Residue replacements in a nanobody against a DUF3892 domain-containing protein

The target is a bacterial DUF3892 domain-containing protein.

Target sequence: MYLERERIVKVRRDNHGRIVEFMTDKGSVYDVEMAKEAITNDLITNAELYKGKDGLMHIKSLNDNTIYSSFDEMEEF

Starting nanobody, numbered sequentially along the chain: EVQLVESGGGLVQAGDSLRLSCTASGRTSRRDTVAWFRQAPGKEREFVSVIVMFLGKGDYADSVRGRFSISADSAKNTVYLQMNSLKPEDTAVYYCAVTPKFSRKLSADPDDYDHWGQGTQVTVSS

Predicted structure:
């Protein structure tokens, strides 16, 4: 049996504009560390991890040909 | 090391409800996968339900789908199994089990779980 894959549709930002939480089309809310775990386990369809200059893993959106696929364009919650 | 304690079992009549609890202590993680299994006398241990702690999402064996509901309270390191519309065939010792693995594929195989509780008896009379 498998968990359904989900697509990030909204983000929440802190006072500095940094994303601190993600919300999916299935209603799940992930903080940054849980989102990394979910992406690593193939639960999220429209995001990936990349290694930054600081040597740490960060989250970026993927263009999946849907409207508002970039985090910068998404609704905030 | 993690330790699991089940509670909430008892003797009830067919059609009644019970709520089982599984509380973890020691080394625990938000990425834990917790499952309920049950074993009736003379039968093999049977998968009942599973949940991923930080997601609060899981699945059920077909025999209990629609009657049982699994949930988690991460702040208390506790998983609940709400058992409604109980039948005599639900009579068993119920065990919770945990593995510190998170995966999109949820396992119903007892061998995939590293730590087990002692079990709690559920008896459903007709």

All structures and binding effects below are computed predictions that only experiments could confirm.

Trial 1. The binder receives L55A in CDR2 and R104K in CDR3. L55 rests against target Y30, while R104 hydrogen-bonds to the backbone of target L3 and lies against L3, R5 and L43. The pair is predicted to destabilize the complex relative to the start, which remains the running best. No reliable binding pose emerges, and the effects of the two shorter side chains cannot be separated.

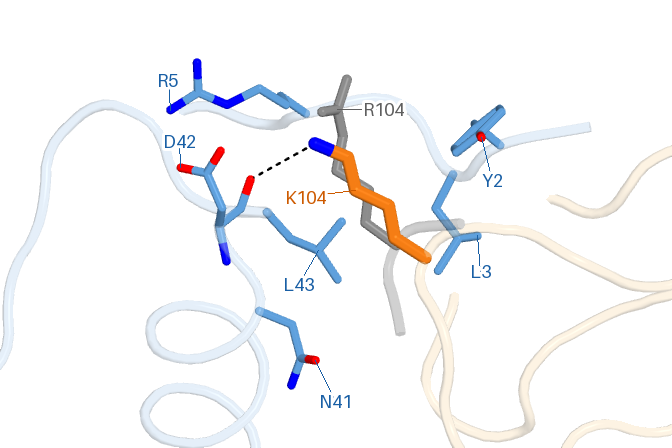
R104K is shown with target Y2, L3, R5, N41, D42 and L43, with the old side chain gray, the new one orange and target residues blue. Each close-up shows one of several predicted models, with close polar atoms joined by dashes; only those that persist from model to model count as bonds in the text.

Trial 2. F54R and D59Y change CDR2, where F54 contacts target Y30 and M34, and D59 touches target M1. Strong destabilization is predicted, and neither is kept. The variant cannot be placed on the target with confidence, so either the charge at 54 or the bulk at 59 could contribute.

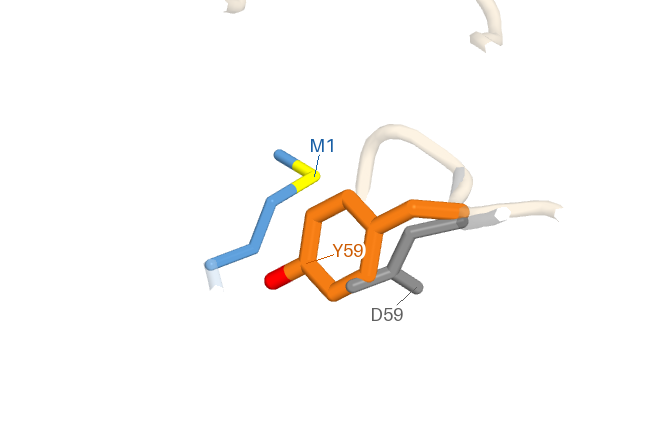
D59Y is shown beside target M1, with the variant laid onto the earlier design's pose.

Trial 3. F54R is made alone, removing the ring that meets target Y30 and M34. It is predicted to destabilize the complex and is dropped. The pose is again uncertain, but a charged, flexible arginine probably suits this tyrosine and methionine surface less well than an aromatic ring. The larger loss in trial 2 suggests that D59Y adds a cost there.

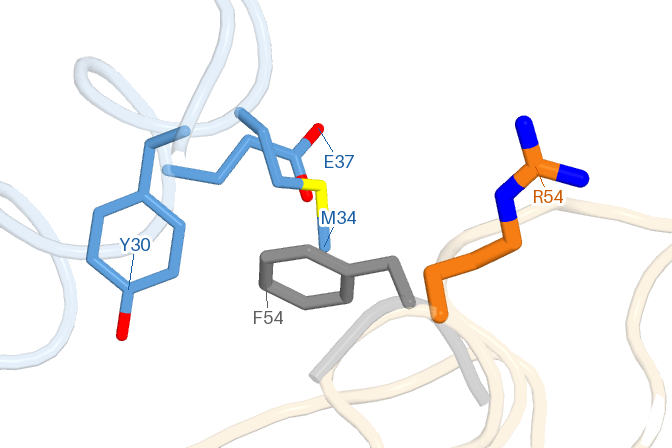
F54R is shown with target Y30, M34 and E37.

Trial 4. R104L and L106V alter CDR3. R104 pairs its backbone with that of target L3, and L106 does the same with target M1 while touching M1 and L3. Together they are predicted to destabilize the complex greatly, leaving the running best unchanged. There is no dependable model of the new contacts, though disturbing this grip on the target's N-terminus is a plausible cause.

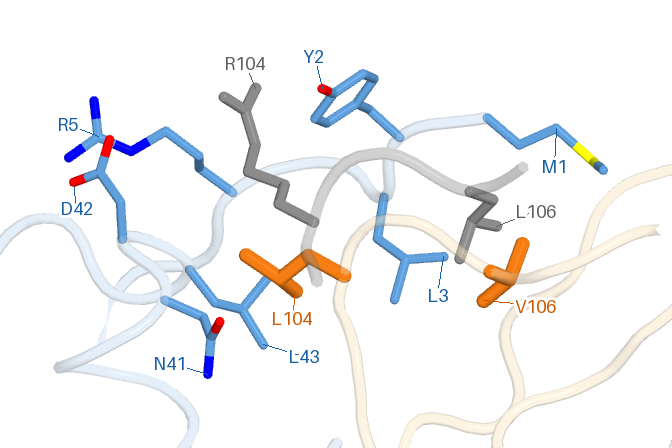
R104L and L106V are shown with target residues including M1, L3, R5 and L43.

Trial 5. L55P replaces the binder leucine beside target Y30. Predicted stability is essentially unchanged, and leucine stays. The proline touches target S28 as well as Y30, binder V52 reaches target L3, and binder K57 hydrogen-bonds to the backbone of target K26. These additions bring no clear net gain, but the loop apparently tolerates a more constrained residue here.

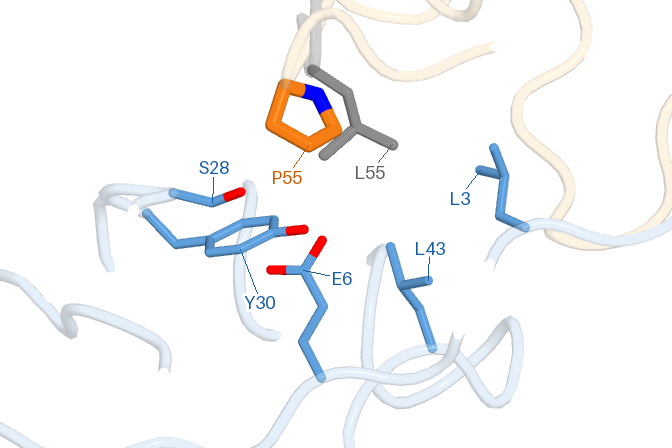
L55P is shown with target L3, E6, S28, Y30 and L43.

Trial 6. R104L alone exchanges the binder arginine that bonds to the backbone of target L3 and sits near the likewise positive target R5. The prediction is a destabilized complex, so arginine is retained. No trustworthy pose results. Any relief of charge repulsion seems to be outweighed by losing arginine's reach and hydrogen-bonding ability.

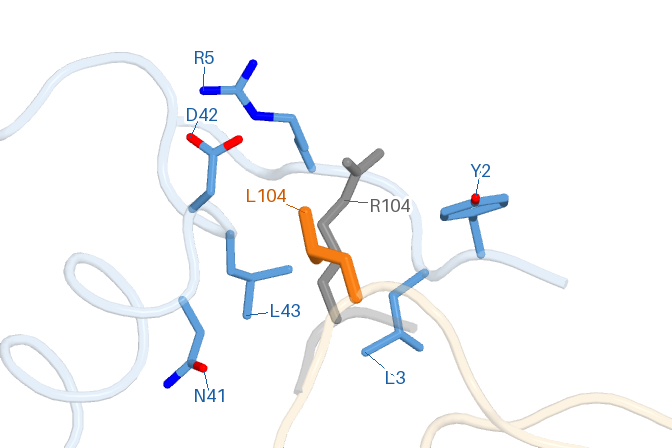
R104L is shown with target Y2, L3, R5, N41, D42 and L43.

Trial 7. K57R in CDR2 is combined with T99I in CDR3. K57 only grazes target L3, E6, K26 and S28, and T99 has no consistent contact with the target. The pair is predicted to stabilize the complex and becomes the running best. R57 forms a salt bridge with target E6, hydrogen-bonds to the E4 backbone and leans on L3, whereas binder I99 still makes no lasting contact. Arginine's broad charged group offers a plausible explanation, although this trial does not isolate either replacement.

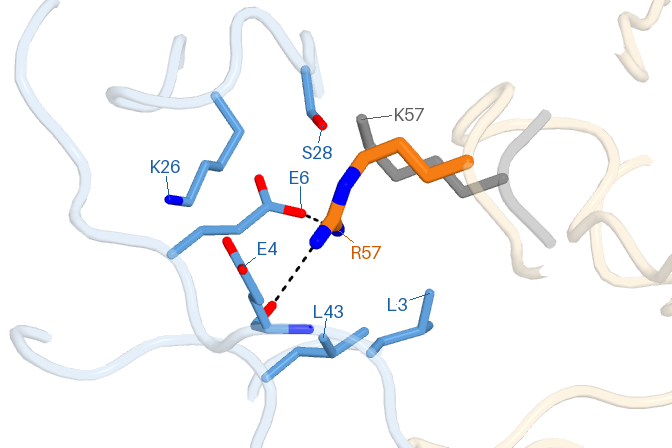
K57R is shown with target L3, E4, E6, K26, S28 and L43.

Trial 8. R57I replaces the binder's new arginine, which engages target L3, E4 and E6. This is predicted to destabilize the complex, and R57 remains. Isoleucine merely brushes target L3, and both the salt bridge and the hydrogen bond disappear. The position therefore appears to benefit from a long, positive side chain that reaches those polar partners.

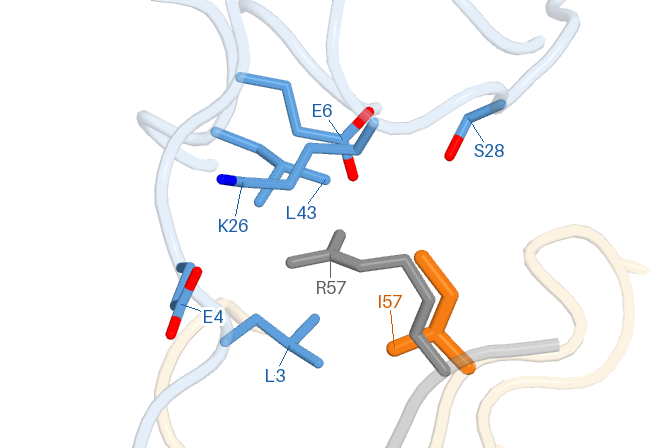
R57I is shown with target L3, E4, E6, K26, S28 and L43.

Trial 9. F54Y adds a hydroxyl to the binder ring lying against target Y30 and M34. Stabilization is predicted, and the replacement joins the running best. Y54 preserves those contacts and hydrogen-bonds to the backbone of target V29 and D31, while binder R57 gains contact with target K26. The hydroxyl probably ties the ring to the target strand without sacrificing its nonpolar fit.

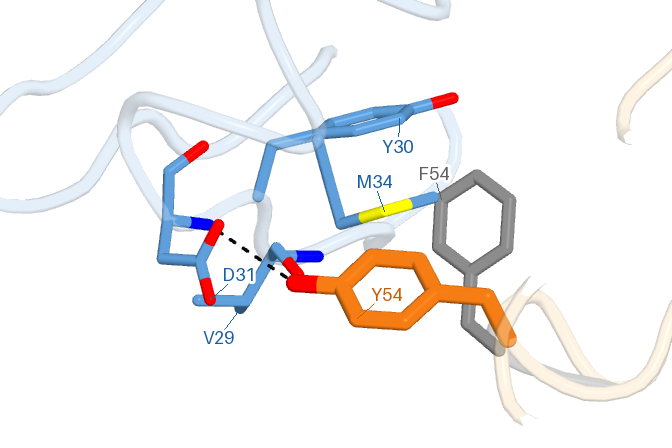
F54Y is shown with target V29, Y30, D31 and M34.

Trial 10. Y54L and D59I place aliphatic side chains in CDR2. Y54 bonds to the target's V29 and D31 backbone and touches Y30 and M34, while binder D59 meets target M1. The combination is predicted to destabilize the complex severely and is discarded. Its binding geometry is unresolved. Leucine lacks both the ring and the hydroxyl, a likely cost, but the share due to D59I is unknown.

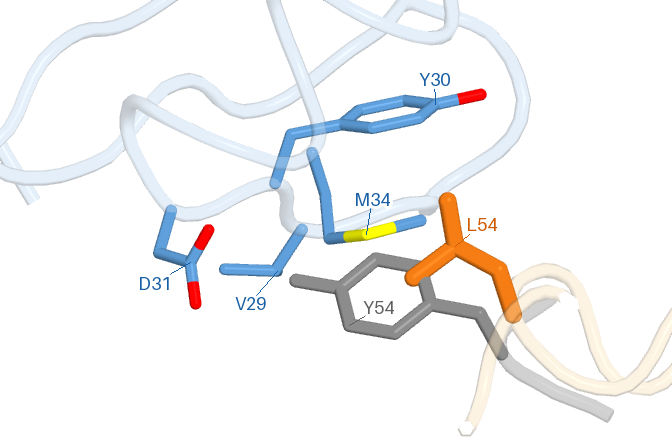
Y54L is shown with target V29, Y30, D31 and M34, with the variant laid onto the earlier design's pose.

Trial 11. R57Q and R104S make two binder arginines neutral. In the running best, R57 forms a salt bridge with target E6 and hydrogen bonds with S28 and the K26 backbone, while R104 contacts target Y2, L3, R5 and L43. A large destabilization is predicted, so both arginines stay. Q57 touches only target L3. S104 keeps its backbone pairing with target L3 and its contact with L43, and bonds to the N41 backbone, but loses Y2 and R5. Reduced reach and charge probably matter, in unknown proportions at the two sites.

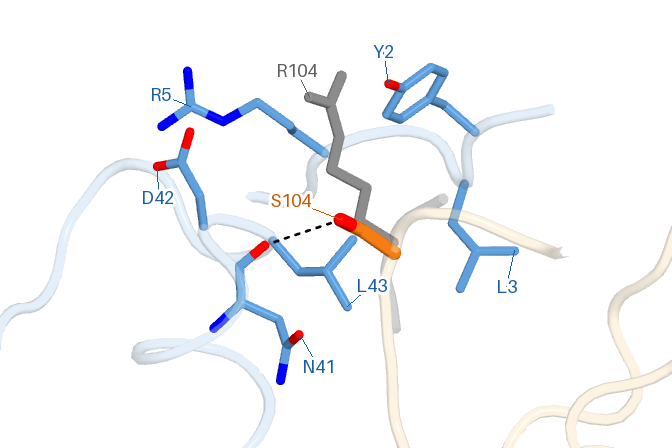
R104S is shown with target Y2, L3, R5, N41, D42 and L43.

Trial 12. L106V shortens the binder residue that pairs with the backbone of target M1 and touches M1 and L3. The complex is predicted to be about as stable as before, and L106 is retained. Valine keeps the M1 interactions but loses L3. Binder V52 now touches target L3 and binder R104 forms a salt bridge with target D42, which may compensate. The backbone bond may matter more here than side-chain length.

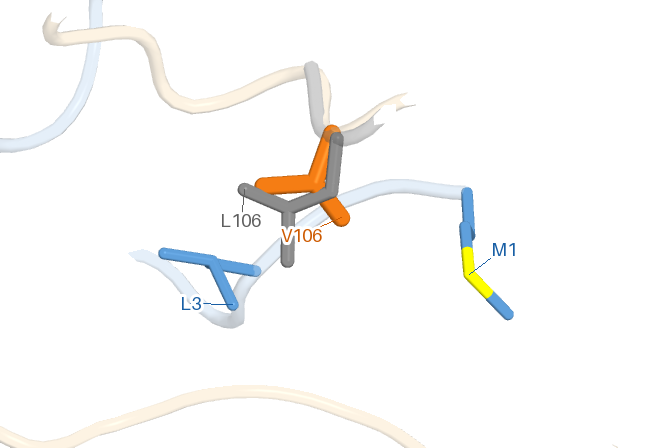
L106V is shown with target M1 and L3.

Trial 13. R30H and R31I change CDR1, where R30 forms a salt bridge with target D31, R31 forms one with target E37, and both touch target M34. They are predicted to destabilize the complex strongly and are not carried forward. No convincing pose is found, but removing positive charge opposite this acidic patch is a likely reason. Neither replacement is assessed alone.

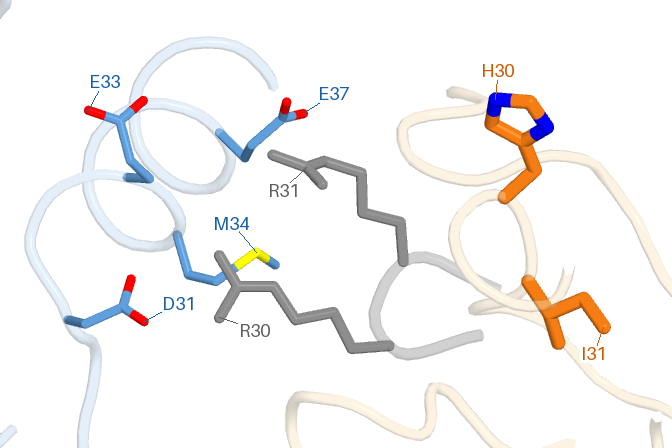
R30H and R31I are shown with target D31, E33, M34 and E37, with the variant laid onto the earlier design's pose.

Trial 14. Y54F and L55F put adjacent phenylalanines in CDR2. Both original residues touch target Y30, and Y54 also meets target M34 and the V29 and D31 backbone. The predicted destabilization is large, and the running best stands. F54 keeps its nonpolar contacts without the hydrogen bonds, and F55 spreads over target L3, Y30 and L43. Binder R31 loses target M34, and binder F102 loses target A38 and its backbone hydrogen bond to N41. Trial 9 suggests that the missing hydroxyl explains part of the loss, and the bulky F55 may also shift neighboring loops.

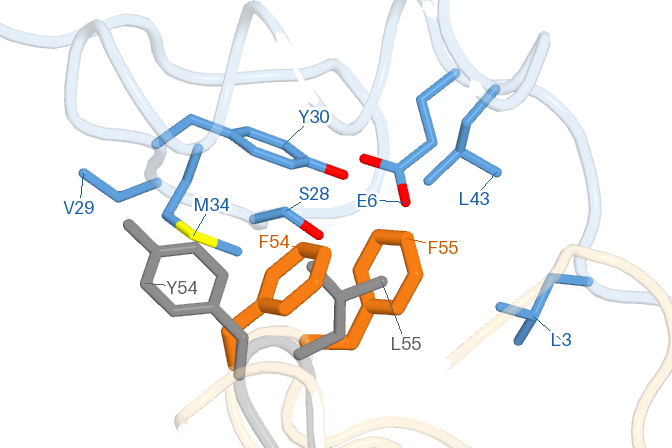
Y54F and L55F are shown with target residues including L3, V29, Y30, M34 and L43.

Trial 15. R104Y substitutes an aromatic ring for the binder arginine that lies along target Y2, L3, R5 and L43. It is predicted to destabilize the complex and is set aside. Tyrosine keeps those contacts and the backbone pairing, and also touches target D42. However, the side-chain hydrogen bond to the target's L3 backbone is gone, and binder R57 loses contact with target K26. Added surface contact apparently cannot replace arginine's polar interactions.

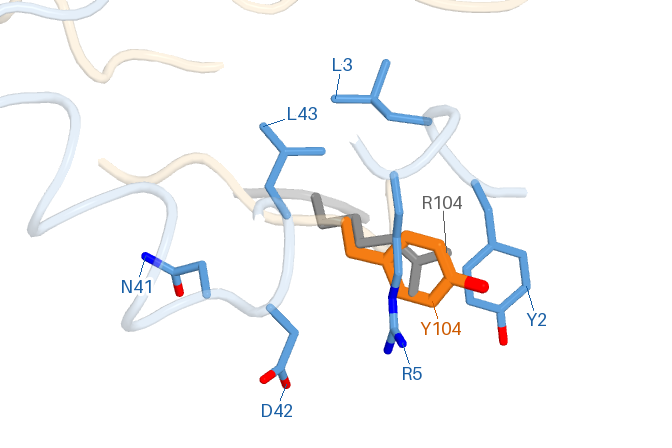
R104Y is shown with target Y2, L3, R5, N41, D42 and L43.

Trial 16. L55H exchanges the binder leucine against target Y30 for histidine. The replacement is predicted to stabilize the complex and enters the running best. H55 still touches Y30, and binder R104 gains a salt bridge with target D42. A small polar ring may suit this site, but the contacts do not fully explain the gain, since the same salt bridge appears in trial 12 without a net benefit.

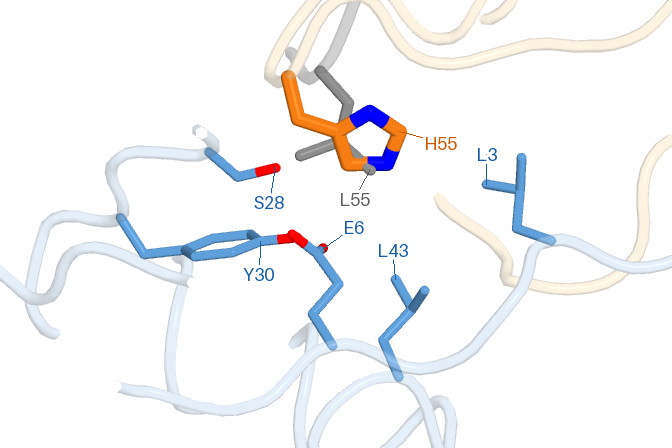
L55H is shown with target L3, E6, S28, Y30 and L43.

The overall best design carries F54Y, L55H, K57R and T99I. It is predicted to form a much more stable complex than the start, with a confidently modelled interface.

Final sequence: EVQLVESGGGLVQAGDSLRLSCTASGRTSRRDTVAWFRQAPGKEREFVSVIVMYHGRGDYADSVRGRFSISADSAKNTVYLQMNSLKPEDTAVYYCAVIPKFSRKLSADPDDYDHWGQGTQVTVSS

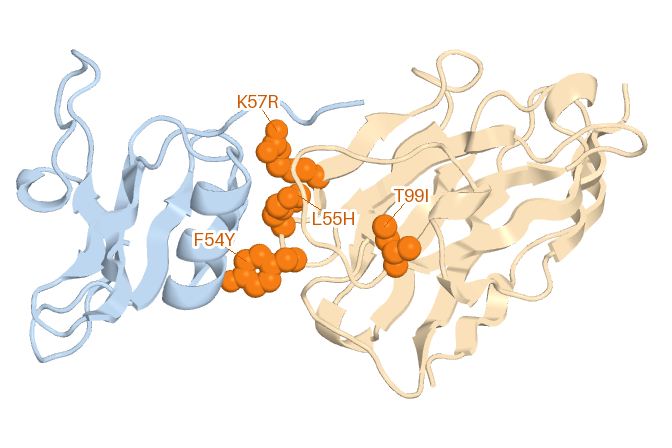
The final complex is shown with the target pale blue, the binder pale orange and the side chains that differ from the start as orange spheres.

Against this target, the predictions favor a binder that combines nonpolar contact with hydrogen bonds to the target backbone and arginines facing acidic residues. In CDR2, they favor tyrosine at 54, against target Y30 and M34 and bonded to the V29 and D31 backbone, histidine at 55 beside target Y30, and arginine at 57 reaching target E4 and E6. In CDR3, arginine at 104 is preferred despite the nearby target R5, bonding to the target's L3 backbone and D42. Leucine or valine at 106 maintains the backbone pairing with target M1.

The modelled interface also rests on binder R30 and R31 opposite target D31 and E37, and on binder F102 against the target helix at M34, E37 and A38. Binder F47 and D59 meet target M1, and binder K105 meets target Y2. The individual contributions of these residues, and of I99, are untested.

The predictions disfavor arginine at 54, isoleucine at 57, and leucine or tyrosine at 104. Evidence from paired replacements also argues against removing both CDR1 arginines and, less directly, against phenylalanine at 55 or bulky uncharged residues at 59. Touching more of the target is not enough for a predicted gain, especially when it costs a hydrogen bond to the target backbone.